Target, 7,8-dihydroneopterin aldolase from a Bacteroidota bacterium: MVTIELEEIEFYAHHGCFDEERTIGTRFTVSLTIKARVDRAVDSDKLQDTIDYQQIVEITASEMKRPSNLLEHVAGRIASALMNSFPAIEKIKVKVSKMNPPLCCHTNKVSVCIQQSREKP

Starting design, a 90-residue minibinder: GQHEWPPRRFKMVLKLIKEWFKHFSEEDFLSWYRKGAITEDDYNFLLDFAKIVKAGGPKDTRKANRLAHRFLRVVKKINPYEAEEDRRRQ

This is the structural model for those sequences.
Amino acid sequence: MVTIELEEIEFYAHHGCFDEERTIGTRFTVSLTIKARVDRAVDSDKLQDTIDYQQIVEITASEMKRPSNLLEHVAGRIASALMNSFPAIEKIKVKVSKMNPPLCCHTNKVSVCIQQSREKP
Amino acid sequence: GQHEWPPRRFKMVLKLIKEWFKHFSEEDFLSWYRKGAITEDDYNFLLDFAKIVKAGGPKDTRKANRLAHRFLRVVKKINPYEAEEDRRRQ
């Protein structure tokens, strides 16, 4: 079992409950922790024996283009899309962060983290 | 009358505007103008407002509210979500 981490992938997106968030958008990051059955790549040094990181980013970007009200919802969509696209993924952790969120106090970001595991037949 | 945000909500709107200008640049504004997505007045507004935001934002609450509403009207013209809605109505 191999762990693949993509840290703080940057996006500009329109997630949020406020009309102004939907119209203006803001900056987000997505961090992914993926546990996958790609141990063959450890010895083979072949791209086809692992999960293509470019495809992971492309799927994540596609989900980020469709606005959600809640960070939990977009994180869930990302997790499901990746789990459905790559059967070798056994477990995924998705962290979606909204940068400089429109809150009453100063914080650099607000994050939601969700985990999804493959269910056995 | 034009919508006035409550003070706390307006502060949050200004945060969104600040982040927008960190992501989009004068090259983007010019590109939108050349493609006909925004007017020359819109383009000049974005250039001027970028300077105001960079200098710490508007100080006068009524002026700040008017600028933010004008900003929203311009951004709706290039917003992918709003463009998607317009296509569906046709």

The target site combines a helical stretch from Asp19 to Ile24, strand residues Tyr12, Thr26 and Arg27, and loops carrying Phe18 and Asn100 to His106. The binder meets it mainly with helices 1 and 4. All structures and outcomes here are predictions, with no affinity measurements behind them.

## Variant 1: positions 15 and 16

The helix 1 pair p.Lys15Glu and p.Leu16Ile is computed to be unfavorable relative to the starting design. Binder Lys15 hydrogen-bonds to the backbone of target Leu103, whereas glutamate finds no lasting partner. Leu16 lies against target Glu20, Glu21, Ile24 and Thr26, and isoleucine keeps only Glu21 and Ile24. Either loss could be responsible.

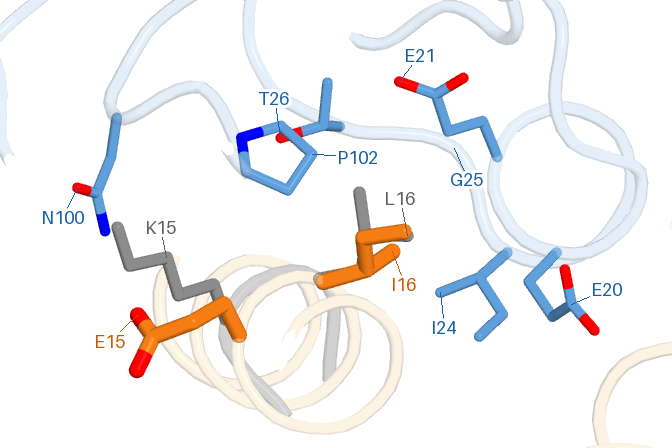
Swaps p.Leu16Ile and p.Lys15Glu, with old side chains gray, new ones orange and target residues, including Glu20, Ile24, Thr26 and Pro102, blue. Each close-up shows one of several predicted models, with close polar atoms joined by dashes; the text follows the consensus of the predictions, so the two can differ.

## Variant 2: positions 8 and 16

The calculation disfavors p.Arg8Tyr with p.Leu16Val. Binder Arg8 only grazes target Cys104, and tyrosine makes no persistent contact. Val16 picks up target Phe18 and Pro102 but gives up Glu20 and Thr26, suggesting that the shorter side chain fits this surface differently.

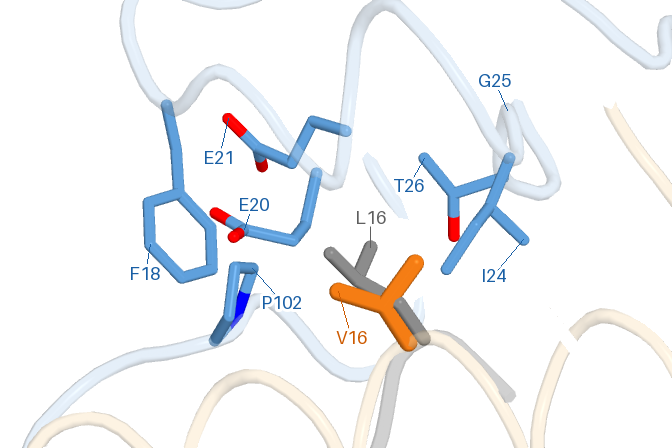
Swap p.Leu16Val among target Phe18, Glu20, Glu21, Ile24, Thr26 and Pro102.

## Variant 3: positions 9 and 72

Together, p.Arg9Glu and p.Leu72Met are computed to be neutral. Binder position 9 loses its salt bridge to target Glu20 but still rests on Phe18. On helix 4, Met72 retains leucine's contacts with target Thr23 and Ile24 and adds Glu20. The salt bridge may be dispensable, or the added packing may offset its loss.

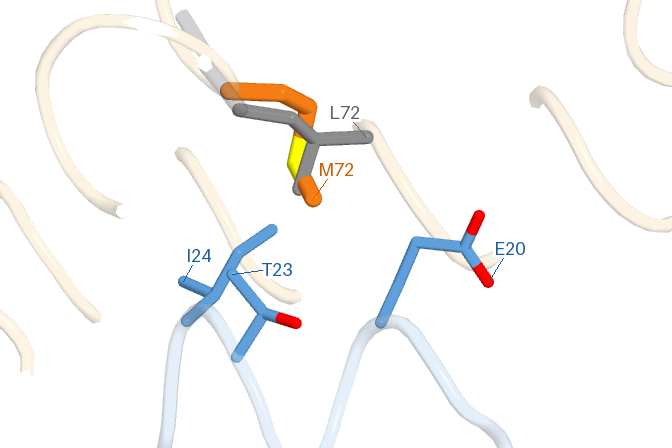
Swap p.Leu72Met beside target Glu20, Thr23 and Ile24.

## Variant 4: position 16

On its own, p.Leu16Val is disfavored by the calculation. Valine keeps target Glu21 and Ile24 and touches Pro102, but again loses Glu20 and Thr26. This swap could therefore account for variant 2. Isoleucine and valine both branch next to the backbone and drop the same contacts, so leucine's more distant branch probably spans this patch better and may also suit the helix.

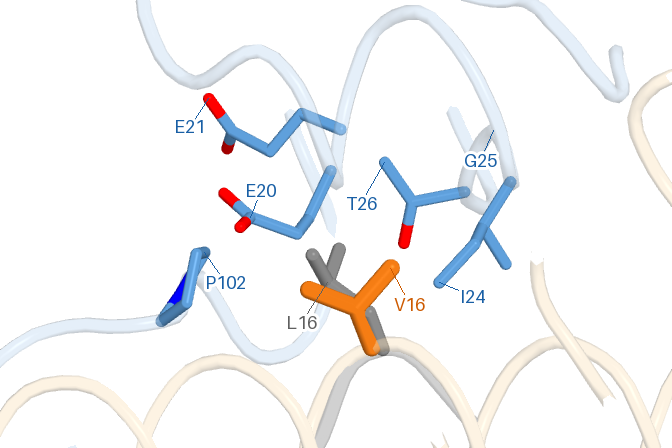
Swap p.Leu16Val with target Glu20, Glu21, Ile24, Thr26 and Pro102.

## Variant 5: position 13

The swap p.Val13Ile makes no appreciable difference to the calculation. Both side chains sit against target Glu20, so the extra carbon finds no new partner. Binder Lys15 loses its hydrogen bond to target Leu103 without evident cost.

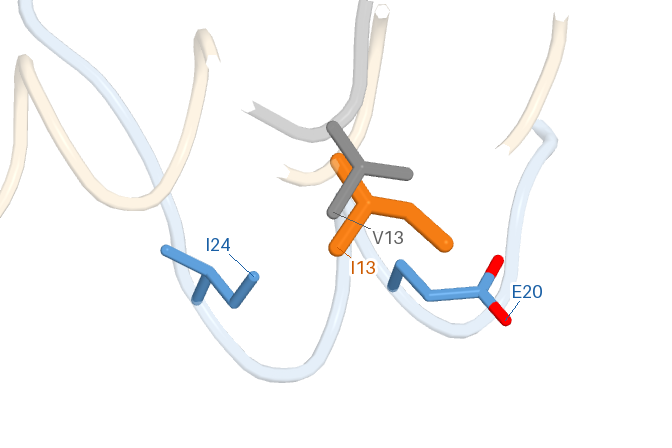
Swap p.Val13Ile near target Glu20 and Ile24.

## Variant 6: position 80

In helix 4, p.Pro80Ala is computed to be favorable and becomes the best design so far. Neither residue has a steady contact with the target, so the effect appears indirect. Alanine restores a backbone amide hydrogen that proline lacks, which may regularize the helix.

Farther along that helix, binder Asp86 gains a salt bridge to target Lys65. Binder Lys15 shifts from target Leu103 to Pro101, and binder Lys22 no longer sits close to the like charge of target Arg27, while binder Asn79 loses a hydrogen bond to the backbone of target Arg22.

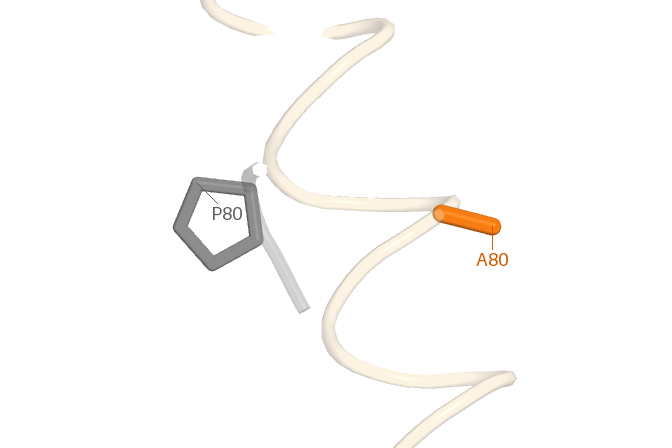
Swap p.Pro80Ala, with the old binder laid onto the new pose and no target residue close enough to draw.

## Variant 7: position 15

With Ala80 carried forward, p.Lys15Gln is computed to be neutral. In this background, binder Lys15 lies along target Asn100, Pro101 and Pro102 and hydrogen-bonds to the Pro101 backbone. Glutamine retains only the Pro102 contact, which suggests that neither the positive charge nor that hydrogen bond is essential.

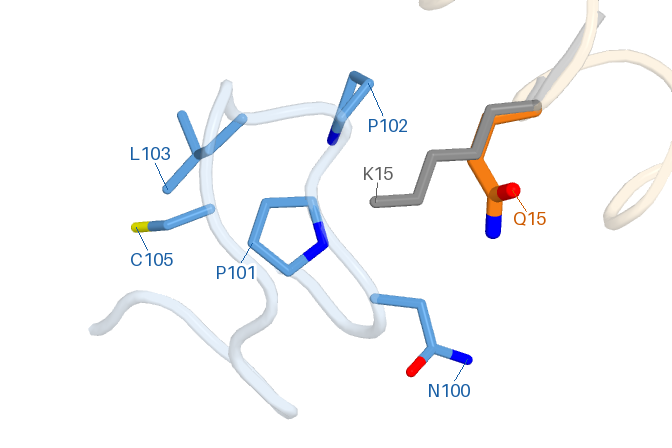
Swap p.Lys15Gln beside the target loop containing Asn100, Pro101, Pro102 and Leu103.

## Variant 8: positions 12 and 72

Combining p.Met12Ile and p.Leu72Met leaves the computed outcome about level with the best design so far. Binder Ile12 covers target Phe18 and Pro102 as methionine does, and Met72 again adds Glu20 to Thr23 and Ile24. Both swaps preserve nonpolar packing, which plausibly explains the tolerance.

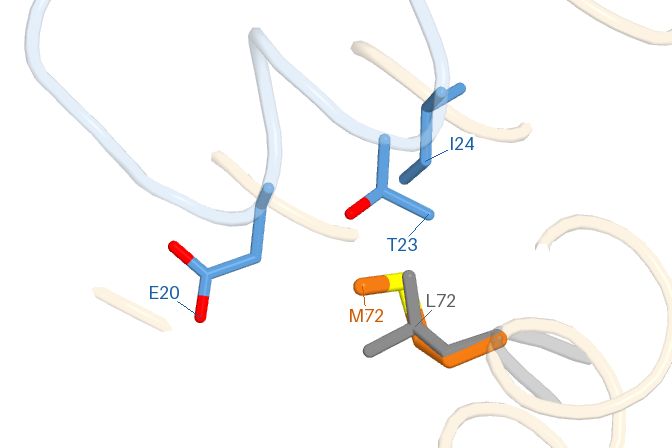
Swap p.Leu72Met against target Glu20, Thr23 and Ile24.

## Variant 9: positions 20 and 29

The pair p.Trp20Phe and p.Phe29Tyr is favored by the calculation and joins Ala80 in the best design so far. Binder Trp20 touches target Tyr12 and Ile24, while the smaller phenylalanine keeps only Ile24. Position 29, in helix 2, stays off the interface with either ring.

Nearby, binder Leu16 trades target Pro102 for Thr26, and Lys15 recovers its hydrogen bond to target Leu103, although binder Lys22 again approaches target Arg27. The smaller ring may let helix 1 settle differently, or Tyr29 may act through the binder's fold; the pair does not separate these possibilities.

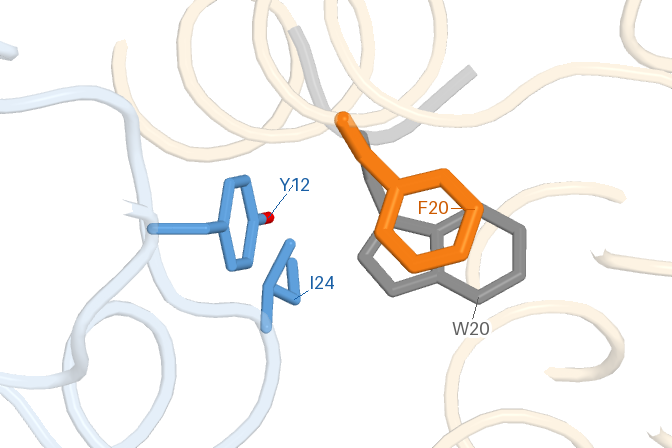
Swap p.Trp20Phe next to target Tyr12 and Ile24.

## Variant 10: position 63

The charge reversal p.Lys63Glu has essentially no computed effect. This helix 4 position has no lasting target contact with either side chain, consistent with its indifference to charge.

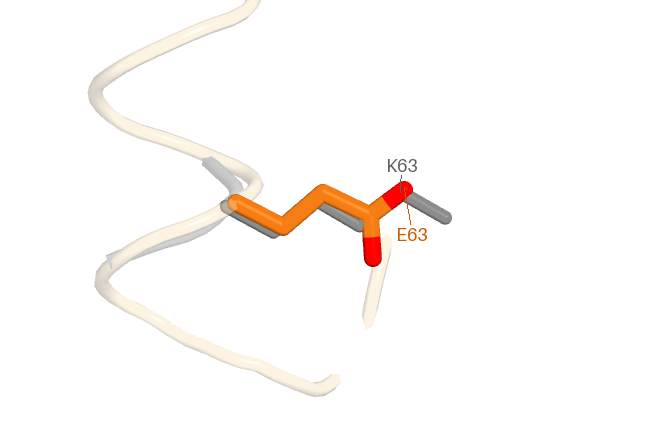
Swap p.Lys63Glu, with no target residue near enough to draw.

## Variant 11: positions 13 and 19

The swaps p.Val13Gly and p.Glu19Asp are computed to be strongly unfavorable. Binder Gly13 loses the packing on target Glu20 and merely brushes Ile24. Binder Glu19 lies against target Arg27 and Asn100, forming a salt bridge with the first and a hydrogen bond with the second; the shorter aspartate keeps only the salt bridge. Both new residues also tend to weaken helices, so lost contacts and a less stable helix 1 may both contribute.

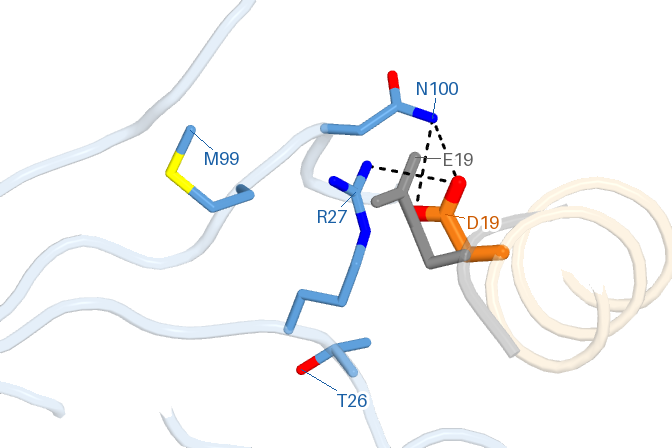
Swap p.Glu19Asp facing target Thr26, Arg27, Met99 and Asn100.

## Variant 12: positions 11 and 20

Introducing p.Lys11Leu with p.Phe20Gly is disfavored by the calculation. Binder position 11 makes no steady contact before or after. Glycine at 20 removes the ring that covers target Ile24 and leaves only a faint touch on Tyr12. That loss of nonpolar packing is the likelier cause, though it is not isolated.

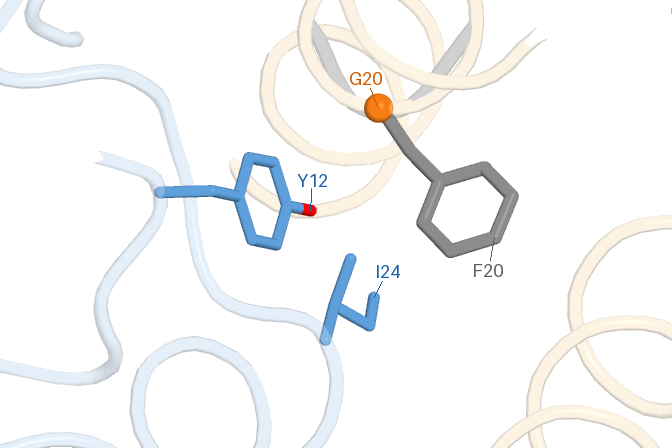
Swap p.Phe20Gly near target Tyr12 and Ile24.

## Variant 13: positions 12 and 15

The combination of p.Met12Pro and p.Lys15Arg is computed to be unfavorable. Binder Pro12 keeps target Pro102 but loses Phe18, and may distort helix 1. Binder Lys15 hydrogen-bonds to the backbones of target Leu103 and Cys105; arginine keeps the first bond and adds packing on Asn100 and His106. Since position 15 remains engaged, proline is the more plausible liability.

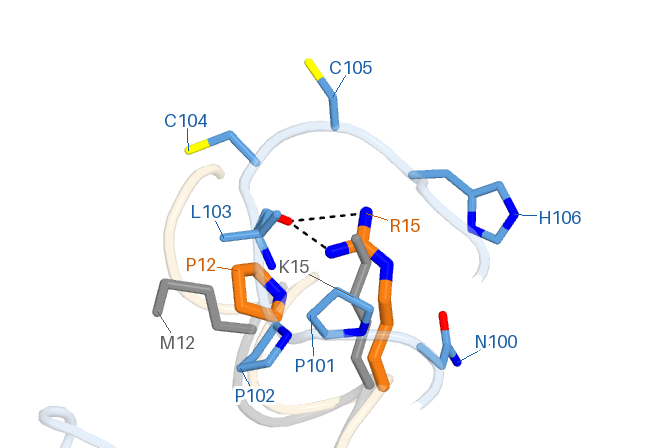
Swaps p.Lys15Arg and p.Met12Pro along the target loop from Asn100 to His106.

## Variant 14: position 13

In the current background, p.Val13Ile is again neither favored nor disfavored by the calculation. Isoleucine rests on target Glu20 just as valine does, so the added bulk seems to offer nothing.

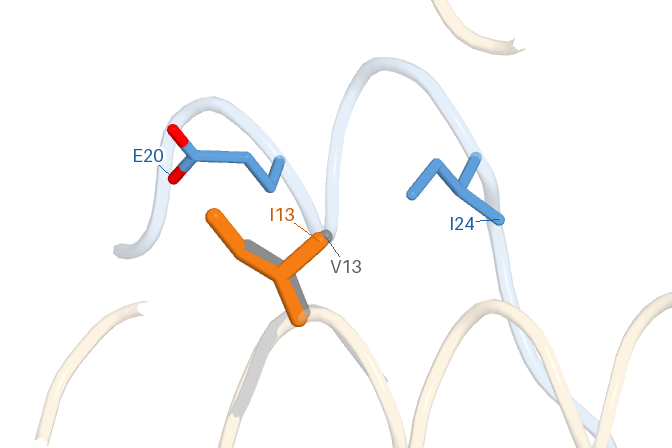
Swap p.Val13Ile alongside target Glu20 and Ile24.

## Variant 15: position 31

For p.Ser31Tyr, the computed outcome is about the same as for the best design so far. Neither residue at this helix 2 position engages the target. Binder Met12 and Leu16 gain contacts with target Leu103 and Pro102, respectively, without apparent benefit.

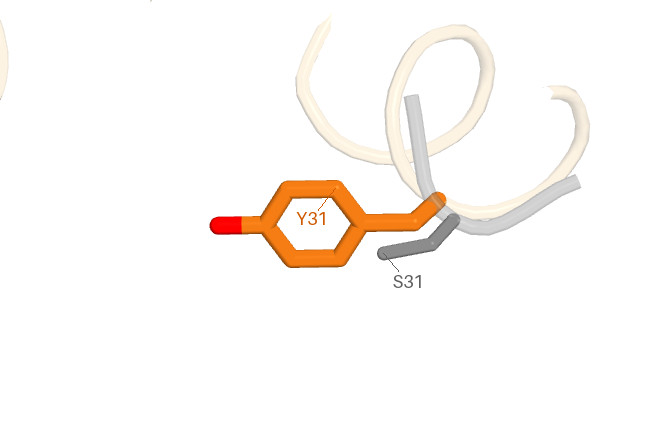
Swap p.Ser31Tyr, with no target residue within drawing range.

## Variant 16: positions 17 and 89

The calculation is indifferent to p.Ile17Leu with p.Arg89Lys. Binder position 17 only skims target Ile24 in either form. Lys89 avoids the close approach that Arg89 makes to the positive charge of target Lys65, but any relief of repulsion does not show in the outcome.

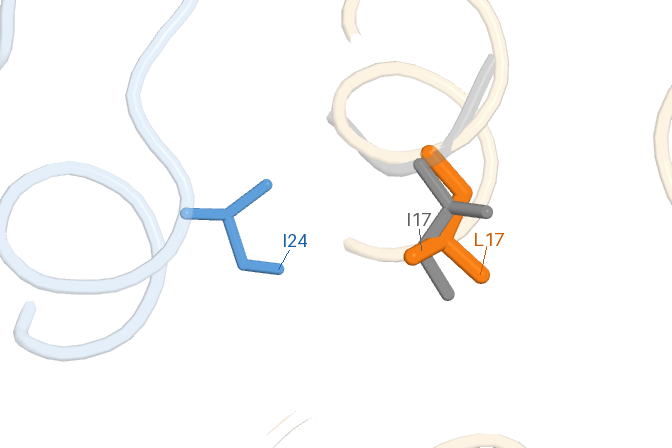
Swap p.Ile17Leu near target Ile24.

## Variant 17: positions 23 and 72

Pairing p.His23Leu with p.Leu72Lys is strongly disfavored by the calculation. Binder Leu23 preserves histidine's packing on target Tyr12 and Arg27. Lys72 forms salt bridges with target Asp19 and Glu20 and keeps Thr23, but loses Ile24. Binder Phe20 also leaves Ile24 for Tyr12, and binder Val75 loses Thr23.

The new salt bridges probably cannot repay the disruption of this largely nonpolar cluster, a reading consistent with the tolerance of methionine at 72. A contribution from Leu23 cannot be excluded.

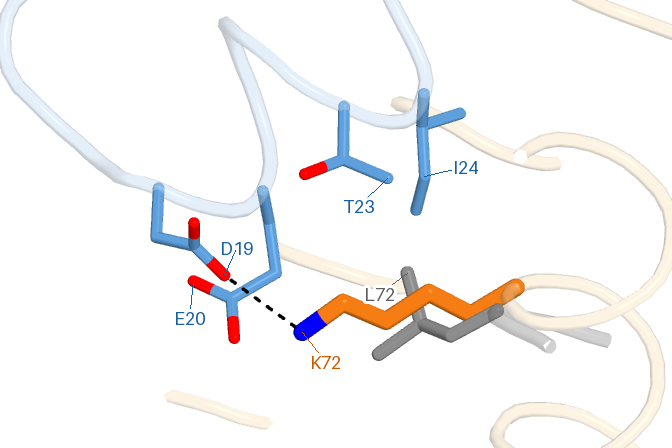
Swap p.Leu72Lys among target Asp19, Glu20, Thr23 and Ile24.

## Variant 18: position 41

In helix 3, p.Asp41Ala is computed to be neutral. Neither side chain holds a target contact, so removing the charge costs no direct interaction.

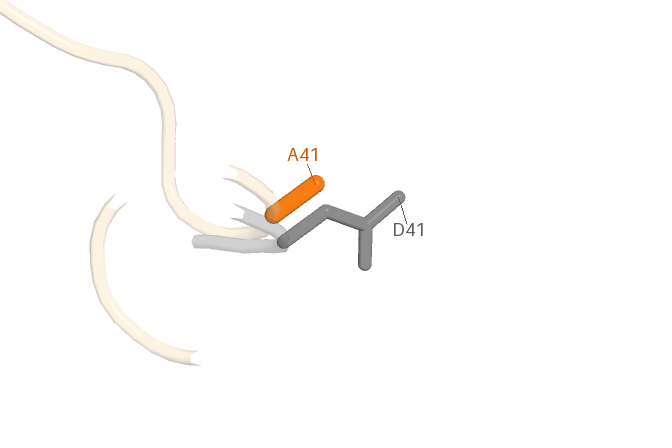
Swap p.Asp41Ala, with no target residue close enough to show.

## Variant 19: position 9

The swap p.Arg9His produces no clear computed change. Binder His9 stays on target Phe18 and replaces the salt bridge to Glu20 with a hydrogen bond. Arginine, glutamate and histidine all touch Phe18, suggesting that this packing may matter more than charge.

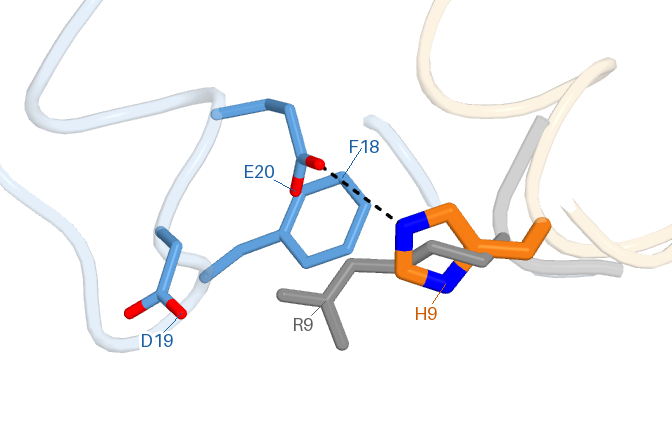
Swap p.Arg9His beside target Phe18, Asp19 and Glu20.

## The overall best design

Variant 9 is the overall best, carrying p.Trp20Phe, p.Phe29Tyr and p.Pro80Ala. It is favored over the start by the calculation, and its interface is predicted with confidence.

Final sequence: GQHEWPPRRFKMVLKLIKEFFKHFSEEDYLSWYRKGAITEDDYNFLLDFAKIVKAGGPKDTRKANRLAHRFLRVVKKINAYEAEEDRRRQ

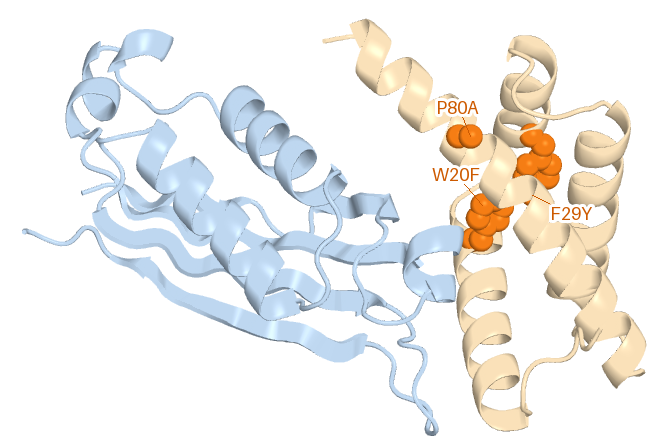
The whole final complex, with the target pale blue, the binder pale orange and side chains that differ from the start as orange spheres.

The predictions favor a nonpolar cluster around target Thr23 and Ile24, supplied by binder Leu16, Phe20, Phe71, Leu72 and Val75. Leucine is preferred at 16, where valine alone is unfavorable. An aromatic ring appears to suit 20, and leucine or methionine suits 72. Methionine or isoleucine at 12 covers target Phe18 and Pro102, while valine or isoleucine at 13 rests on Glu20.

At the polar edge, the predictions support keeping binder Glu19, long enough to reach both target Arg27 and Asn100, and alanine rather than proline at 80. Positions 9 and 15 appear not to need a positive charge. The substitutions to avoid, on evidence from paired swaps, are glycine or proline on the contact face of helix 1, a shorter acid at 19, and a charged residue at 72 that trades packing on Ile24 for salt bridges.